Mutating a nanobody against Paraburkholderia glutamyl-tRNA amidotransferase

The surface this nanobody covers on Paraburkholderia glutamyl-tRNA amidotransferase consists of a helix with exposed hydrophobic side chains, the loop leading into it, and a neighbouring hairpin rich in glutamate. All the structures and binding effects here are computed, and it would take experiments to confirm them.

Target: MTDSRSRSASTMRRDQRYQPHTTDSYRSPARVQGGTGCRECGAVYENGRWTWSANAEHTSQLVCPACRRILEHAPAGELWLESGAYLVAHHDEVVSLLRHESANEEKRHALERLMNIEEEAEGIRVTTTGPHTLRRLSEALVRAHHGHLSIEYRDGEGVLRARWSRQ

Starting nanobody: QVQLQESGGGLVQAGGSLRLSCAASGNTSSLYYMGWYRQAPGKEREFVAAIDLKGNTAYADSVKGRFTISRDNAKNTVYLQMNSLKPEDTAVYYCASRSSEYWGQGTQVTVSS

This is the structural model for those sequences.
Amino acid sequence: MTDSRSRSASTMRRDQRYQPHTTDSYRSPARVQGGTGCRECGAVYENGRWTWSANAEHTSQLVCPACRRILEHAPAGELWLESGAYLVAHHDEVVSLLRHESANEEKRHALERLMNIEEEAEGIRVTTTGPHTLRRLSEALVRAHHGHLSIEYRDGEGVLRARWSRQ
Amino acid sequence: QVQLQESGGGLVQAGGSLRLSCAASGNTSSLYYMGWYRQAPGKEREFVAAIDLKGNTAYADSVKGRFTISRDNAKNTVYLQMNSLKPEDTAVYYCASRSSEYWGQGTQVTVSS
Repeated sequence: MTDSRSRSASTMRRDQRYQPHTTDSYRSPARVQGGTGCRECGAVYENGRWTWSANAEHTSQLVCPACRRILEHAPAGELWLESGAYLVAHHDEVVSLLRHESANEEKRHALERLMNIEEEAEGIRVTTTGPHTLRRLSEALVRAHHGHLSIEYRDGEGVLRARWSRQ
Repeated sequence: QVQLQESGGGLVQAGGSLRLSCAASGNTSSLYYMGWYRQAPGKEREFVAAIDLKGNTAYADSVKGRFTISRDNAKNTVYLQMNSLKPEDTAVYYCASRSSEYWGQGTQVTVSS
């Protein structure tokens, strides 16, 4: 008796695939009417996605996936900035970069937002409502400040995690 | 809620020294990055020095070698020792924490020639 049943739920050989779908509890409901608005942030669901539409009329109201993550403190991305001499010296520049990049991403993708930048004893924890914002922040950080970046994704957590450091 | 209170400012002759203090009170358990900033009349606020909880420090080029930041975590206090003061160091000095989200009221430093 092999343990392939647990691997076949997450990894596969090409000839035996049966896929339990893991539904992200924070994605949009399967049926959302066009014109539905988020009562928390005002994003509007149109053409299969949430946008920052200028249209004022909403046919119905709910809480969008990004606001649900924010309200429930459930990030989809986490970037850890390790404490060190470089981060102390460039703290304001790094934080400003992250805020600007996340704001730009949010303009283009309504569900991709910065949640928090929290200082901790050993570094700074940055959280996002979507993995795309996390990748954008990580890429911008390395482009501007270099250093060492690692990215990992643990099955079952639904959180993309990155760590950055520079001496 | 955190409150930051600066002290130690005043009038000093060029070449003299001052030691600024920044006492933190309230929920101080999250004060990991602390910094000093300054603002002269008509100028933008600028970074002076920073220190993290582990004692890593950084300084603006204009003050390196003359200013020293330190902290006493038992007292929740951050210090700025300012030596060899120049008239261009004249400013209101602010203590701040956590991406500059908590700010003190400021203390005036005036350096006369």

Numbering runs sequentially along each chain and follows no antibody scheme. At the start, the binder's CDR1 lays Tyr32 along the hairpin and sets Tyr33 between hairpin and helix. CDR2 spans the beginning of the helix and the hairpin turn, CDR3 meets target Glu119, and framework Tyr37 hydrogen bonds to target Asp92. Each mutant is made from the current lead, initially this sequence, and compared with it.

If Y32E is introduced, the predicted verdict is weaker binding. Binder Tyr32 rests against target Glu119, Glu120 and Ala121, and the mutant has no reliable modelled pose. A carboxylate is probably unwelcome beside these glutamates.

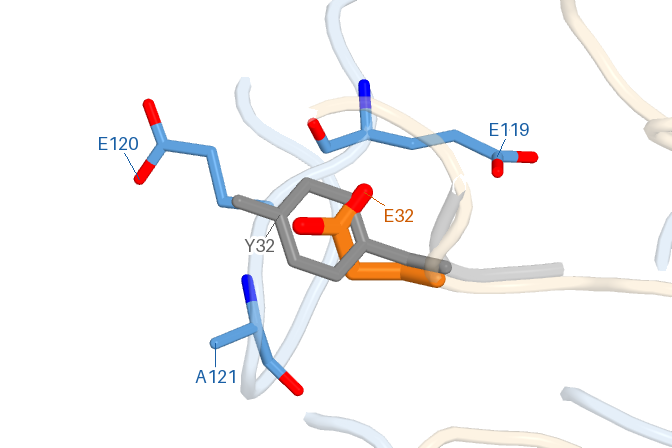
Y32E beside target Glu119, Glu120 and Ala121, with the old side chain gray, the new one orange and target residues blue. The close-ups each come from a single predicted structure, whose polar contacts are dashed; the text counts only contacts that most of the models share.

Predicted binding strength for the T57F mutant is about level with the current lead, so it is not kept. This CDR2 position only grazes target Val88 with either side chain, so the ring seems to add little. Elsewhere, binder Ser99 gains packing against Glu119, while binder Tyr37 loses its hydrogen bond.

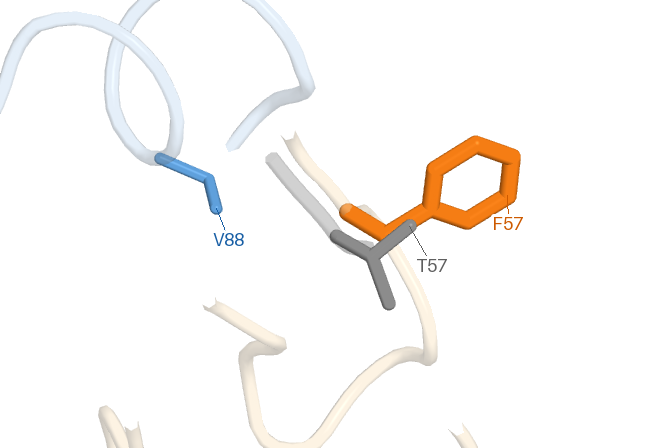
T57F with target Val88.

The thing to know about Y32W+N56S is that it greatly weakens the computed interaction. It enlarges the ring on the hairpin and shortens binder Asn56, which lies against target Gly84, Ala85 and Val88. No dependable pose emerges, and either mutation could be responsible.

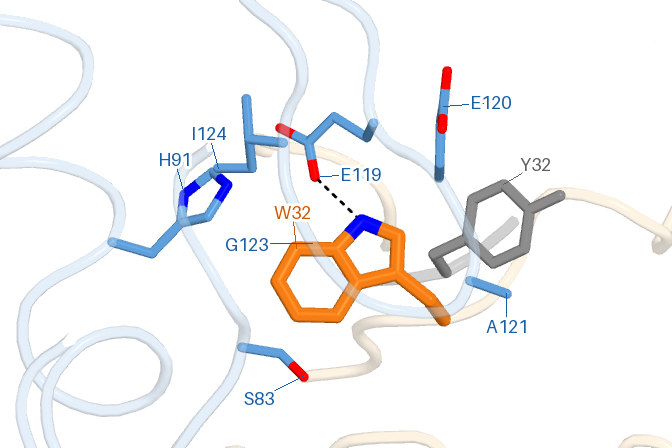
Y32W with target residues including Glu119, Glu120 and Ala121.

Within the binder, Y33L+L53I hardly alters predicted affinity, and the lead stands. Leu33 still contacts target Val88 and His91 but gives up Glu119, Ile124 and the hydrogen bond to Ser83. Ile53 touches target Ala121 as leucine did. Apparently a smaller hydrophobe can serve at 33, at least in this pairing.

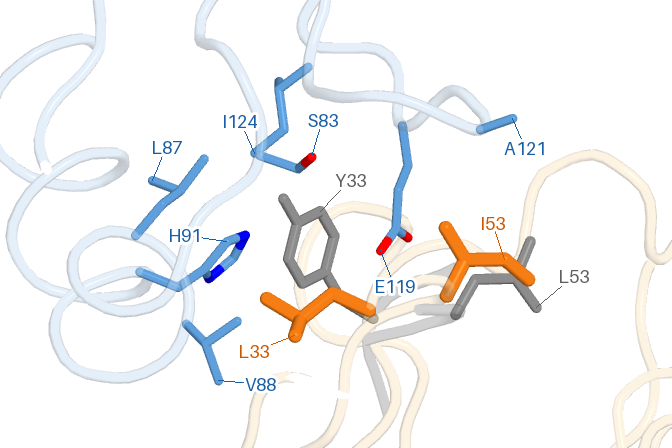
Y33L+L53I with target residues including Ser83, Val88, His91 and Ala121.

My reading of the prediction for Y33F+D52E+A58M is that binding weakens sharply. In the lead, binder Tyr33 and Asp52 both hydrogen bond to target Ser83, and binder Ala58 sits against Val88 and Ala89. Disturbing those bonds or crowding the helix could hurt, but the mutant cannot be placed reliably enough to tell.

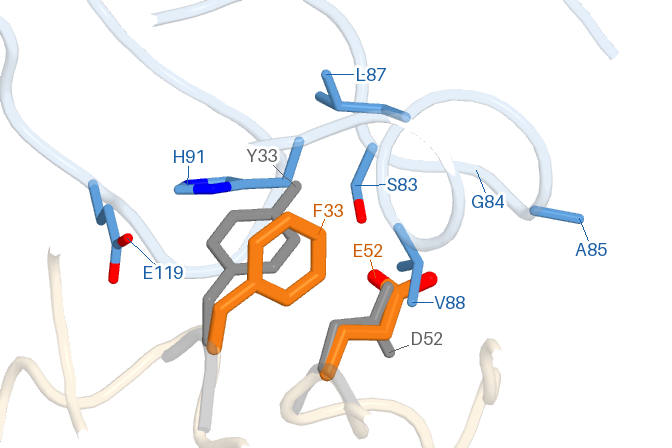
Y33F and D52E laid onto the earlier design's pose, near target Ser83, Val88 and His91.

Swapped into the current lead, Y32R impairs modelled binding. Arginine might seem a natural partner for target Glu119 and Glu120, yet no convincing pose results. Since both charges fare worse here, packing against the hairpin probably matters more than charge.

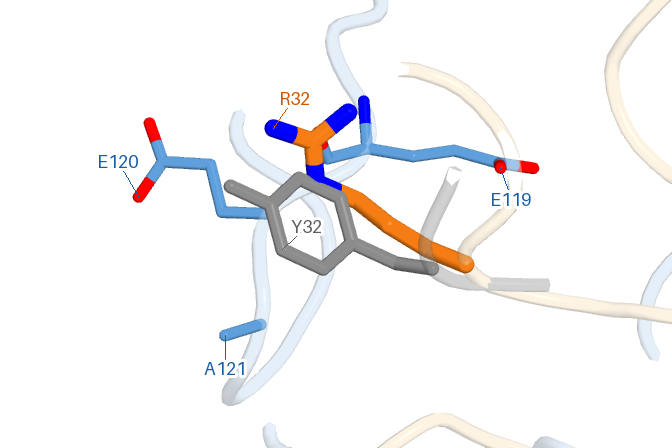
Y32R beside target Glu119, Glu120 and Ala121.

If D52S+S99N is introduced, binding is expected to be far weaker. Binder Asp52 normally contacts target Ser83 and Val88, while binder Ser99 makes a backbone hydrogen bond to Glu119. With no trustworthy pose, the loss cannot be assigned to either site.

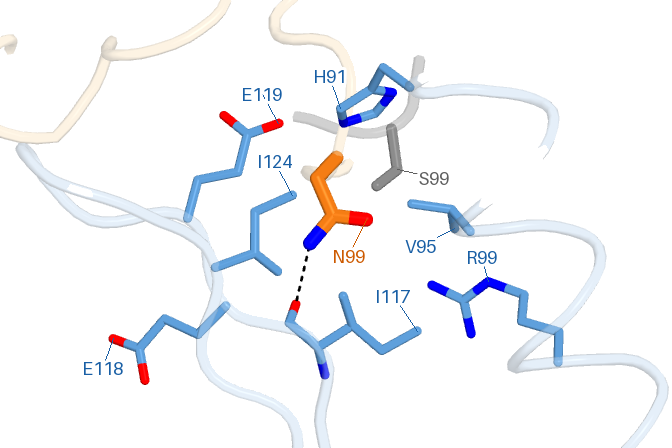
S99N with target residues including Val95, Ile117 and Glu119.

Binding strength for the S99L mutant is predicted to be higher, and it becomes the current lead. Leu99 keeps the backbone hydrogen bond and adds packing against target Val95, Ile117 and Glu119. It likely helps by covering a hydrophobic patch between helix and strand that serine cannot reach. The gain comes despite binder Tyr33 losing its bond to Ser83.

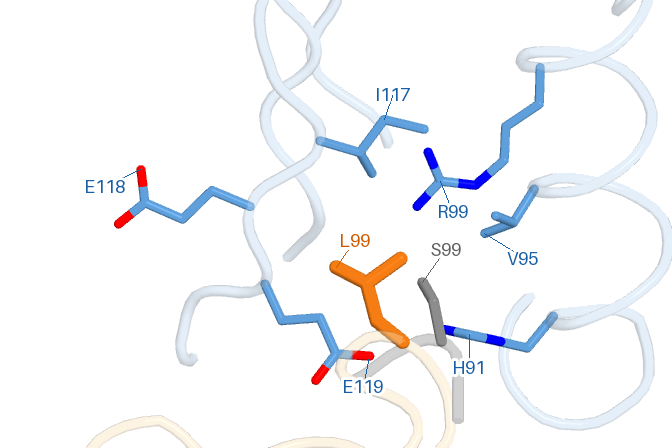
S99L with target residues including Val95, Ile117 and Glu119.

What to know about T57P+L99Y is that it severely weakens the predicted interaction, leaving no credible pose. Tyrosine may be too bulky for the patch that leucine covers, and proline may distort CDR2 even though Thr57 scarcely meets the target. The effects cannot be separated.

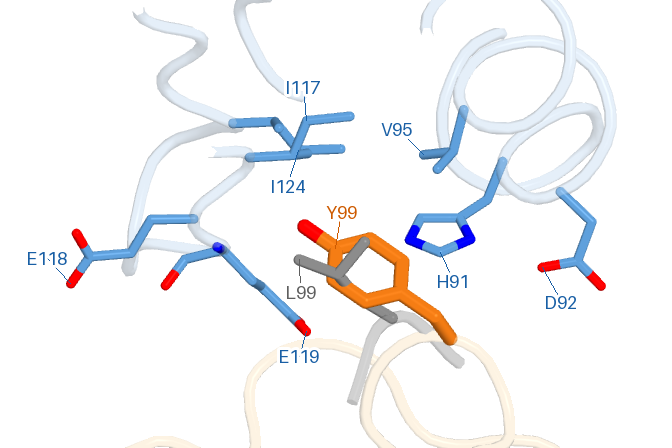
L99Y with target residues including His91, Val95 and Ile117.

Within CDR1, Y32K+Y33K greatly decreases computed affinity. It removes the ring on the hairpin along with the ring contacting target Val88, His91, Glu119 and Ile124, and the pose becomes uncertain. Again, positive charge seems a poor substitute for packing.

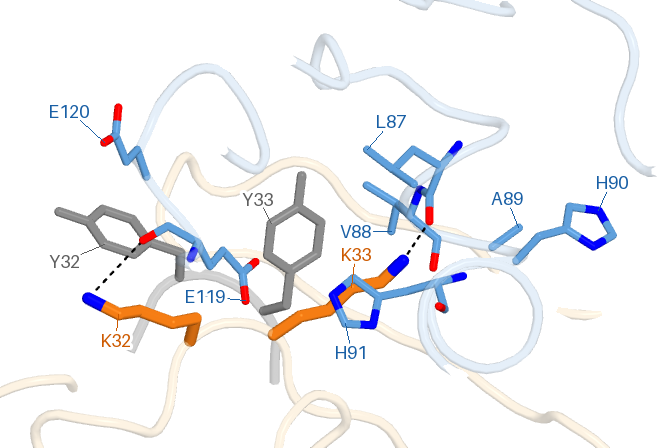
Y32K+Y33K with target residues including Val88, His91, Glu119 and Glu120.

My expectation from the modelling is that D52E leaves binding about unchanged. In this lead, binder Asp52 only rests on target Val88. The longer glutamate keeps that contact and hydrogen bonds to Ser83, but its extra flexibility may offset the benefit. Aspartate stays.

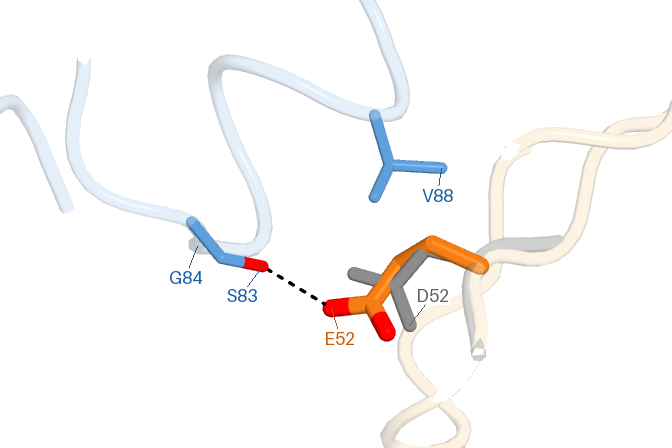
D52E with target Ser83, Gly84 and Val88.

Swapped into the current lead, K54L+T57A boosts predicted binding, and both mutations carry forward. Leu54 still lies against target Glu122, without lysine's salt bridge, and Ala57 just brushes Ala85 and Val88. Binder Tyr33 and Asp52 both regain hydrogen bonds to Ser83. Exposed salt bridges are often worth little and CDR2 may now sit better, but neither mutation can take sole credit.

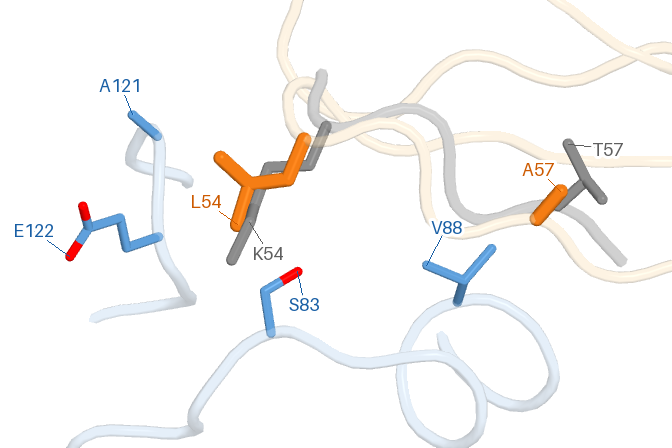
K54L+T57A with target Ser83, Val88, Ala121 and Glu122.

If Y33F+L54Y is introduced, the computed verdict is a large loss of binding. Phe33 gives up the bond to target Ser83 but adds Leu87 to its packing, and Tyr54 reaches Ala121 as well as Glu122. These modest contact changes do not explain so large a drop.

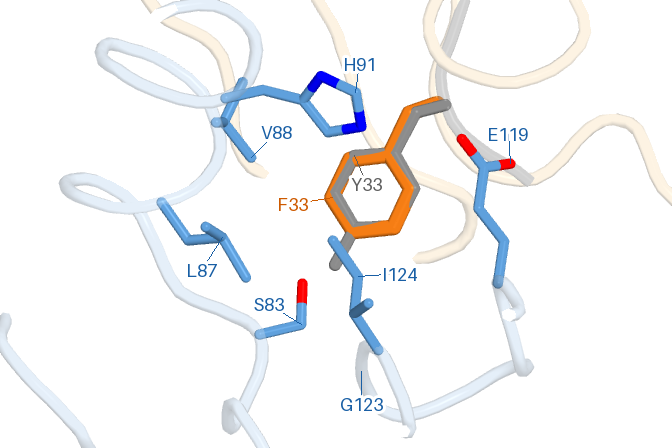
Y33F with target residues including Ser83, Leu87, His91 and Ile124.

Modelled binding strength for Y32P+Y33F+L53A is higher, making this mutant the current lead. Pro32 keeps tyrosine's contacts with target Glu119, Glu120 and Ala121, and Ala53 still touches Ala121. Phe33 loses Ser83 and Val88 but settles against Leu87, His91, Glu119 and Ile124, while binder Asn56 gains contact with Ala85. Y33F also appears in mutants that fare much worse, so its companions seem to matter. Perhaps smaller neighbours let the ring seat better.

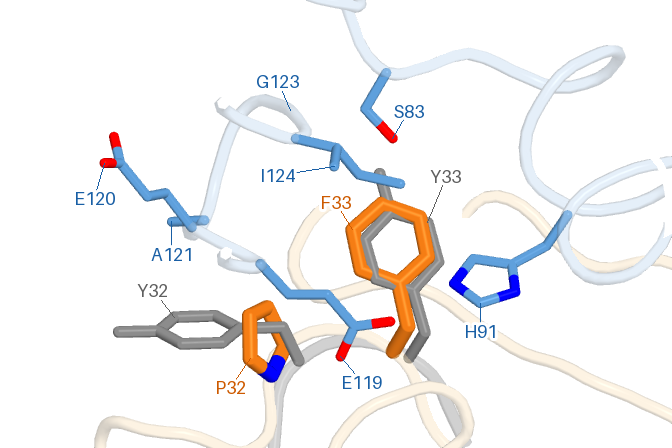
Y32P and Y33F with target residues including His91, Glu119, Ala121 and Ile124.

The point about L54I+L99R is that it weakens the predicted interaction, so the lead stays. Position 54 skims the hairpin turn with either side chain. The binder's new arginine loses leucine's contacts with target Val95, Ile117 and Glu118 and the backbone bond to Glu119, and it approaches the target's own Arg99. Binder Phe33 also loses Leu87. Lost packing and charge repulsion make L99R the likelier cause, though it is not tested alone.

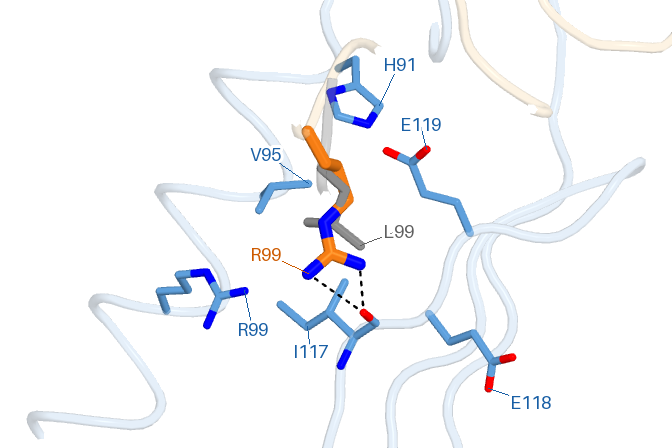
L99R with target residues including Val95, Arg99, Ile117 and Glu119.

The best design overall is Y32P+Y33F+L53A+K54L+T57A+S99L. It is predicted to bind far better than the start, with moderate confidence in its modelled interface.

Final nanobody: QVQLQESGGGLVQAGGSLRLSCAASGNTSSLPFMGWYRQAPGKEREFVAAIDALGNAAYADSVKGRFTISRDNAKNTVYLQMNSLKPEDTAVYYCASRLSEYWGQGTQVTVSS

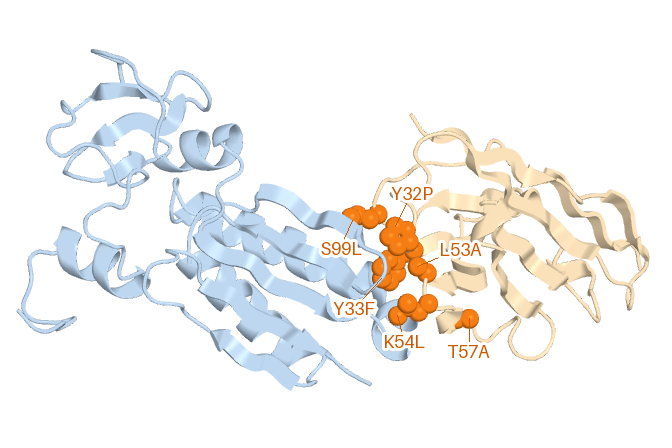
The whole final complex, with the target pale blue, the binder pale orange and side chains that differ from the start as orange spheres.

For this target, the predictions favor hydrophobic packing between helix and hairpin. The clearest case is leucine at binder position 99, covering target Val95 and Ile117 while its backbone bonds to Glu119. Position 33 suits an aromatic or hydrophobic side chain against target His91, and position 32 an uncharged one that fits along the hairpin. Pro32, Phe33 and Ala53 are favored as a set, as are Leu54 and Ala57.

Unchanged binder residues complete the modelled interface. Asp52 hydrogen bonds to target Ser83 and Tyr37 to target Asp92, while Asn56 and Ala58 cover the start of the helix. Binder Arg98 ends up salt bridged to Asp92, lying on His91 and bonded to the Val88 backbone.

The predictions argue against charge at binder position 32, however inviting the nearby glutamates look. With less certainty, because these mutations come with others, they also disfavor tryptophan at 32, lysine at 33, tyrosine at 54, proline at 57, and tyrosine or arginine at 99.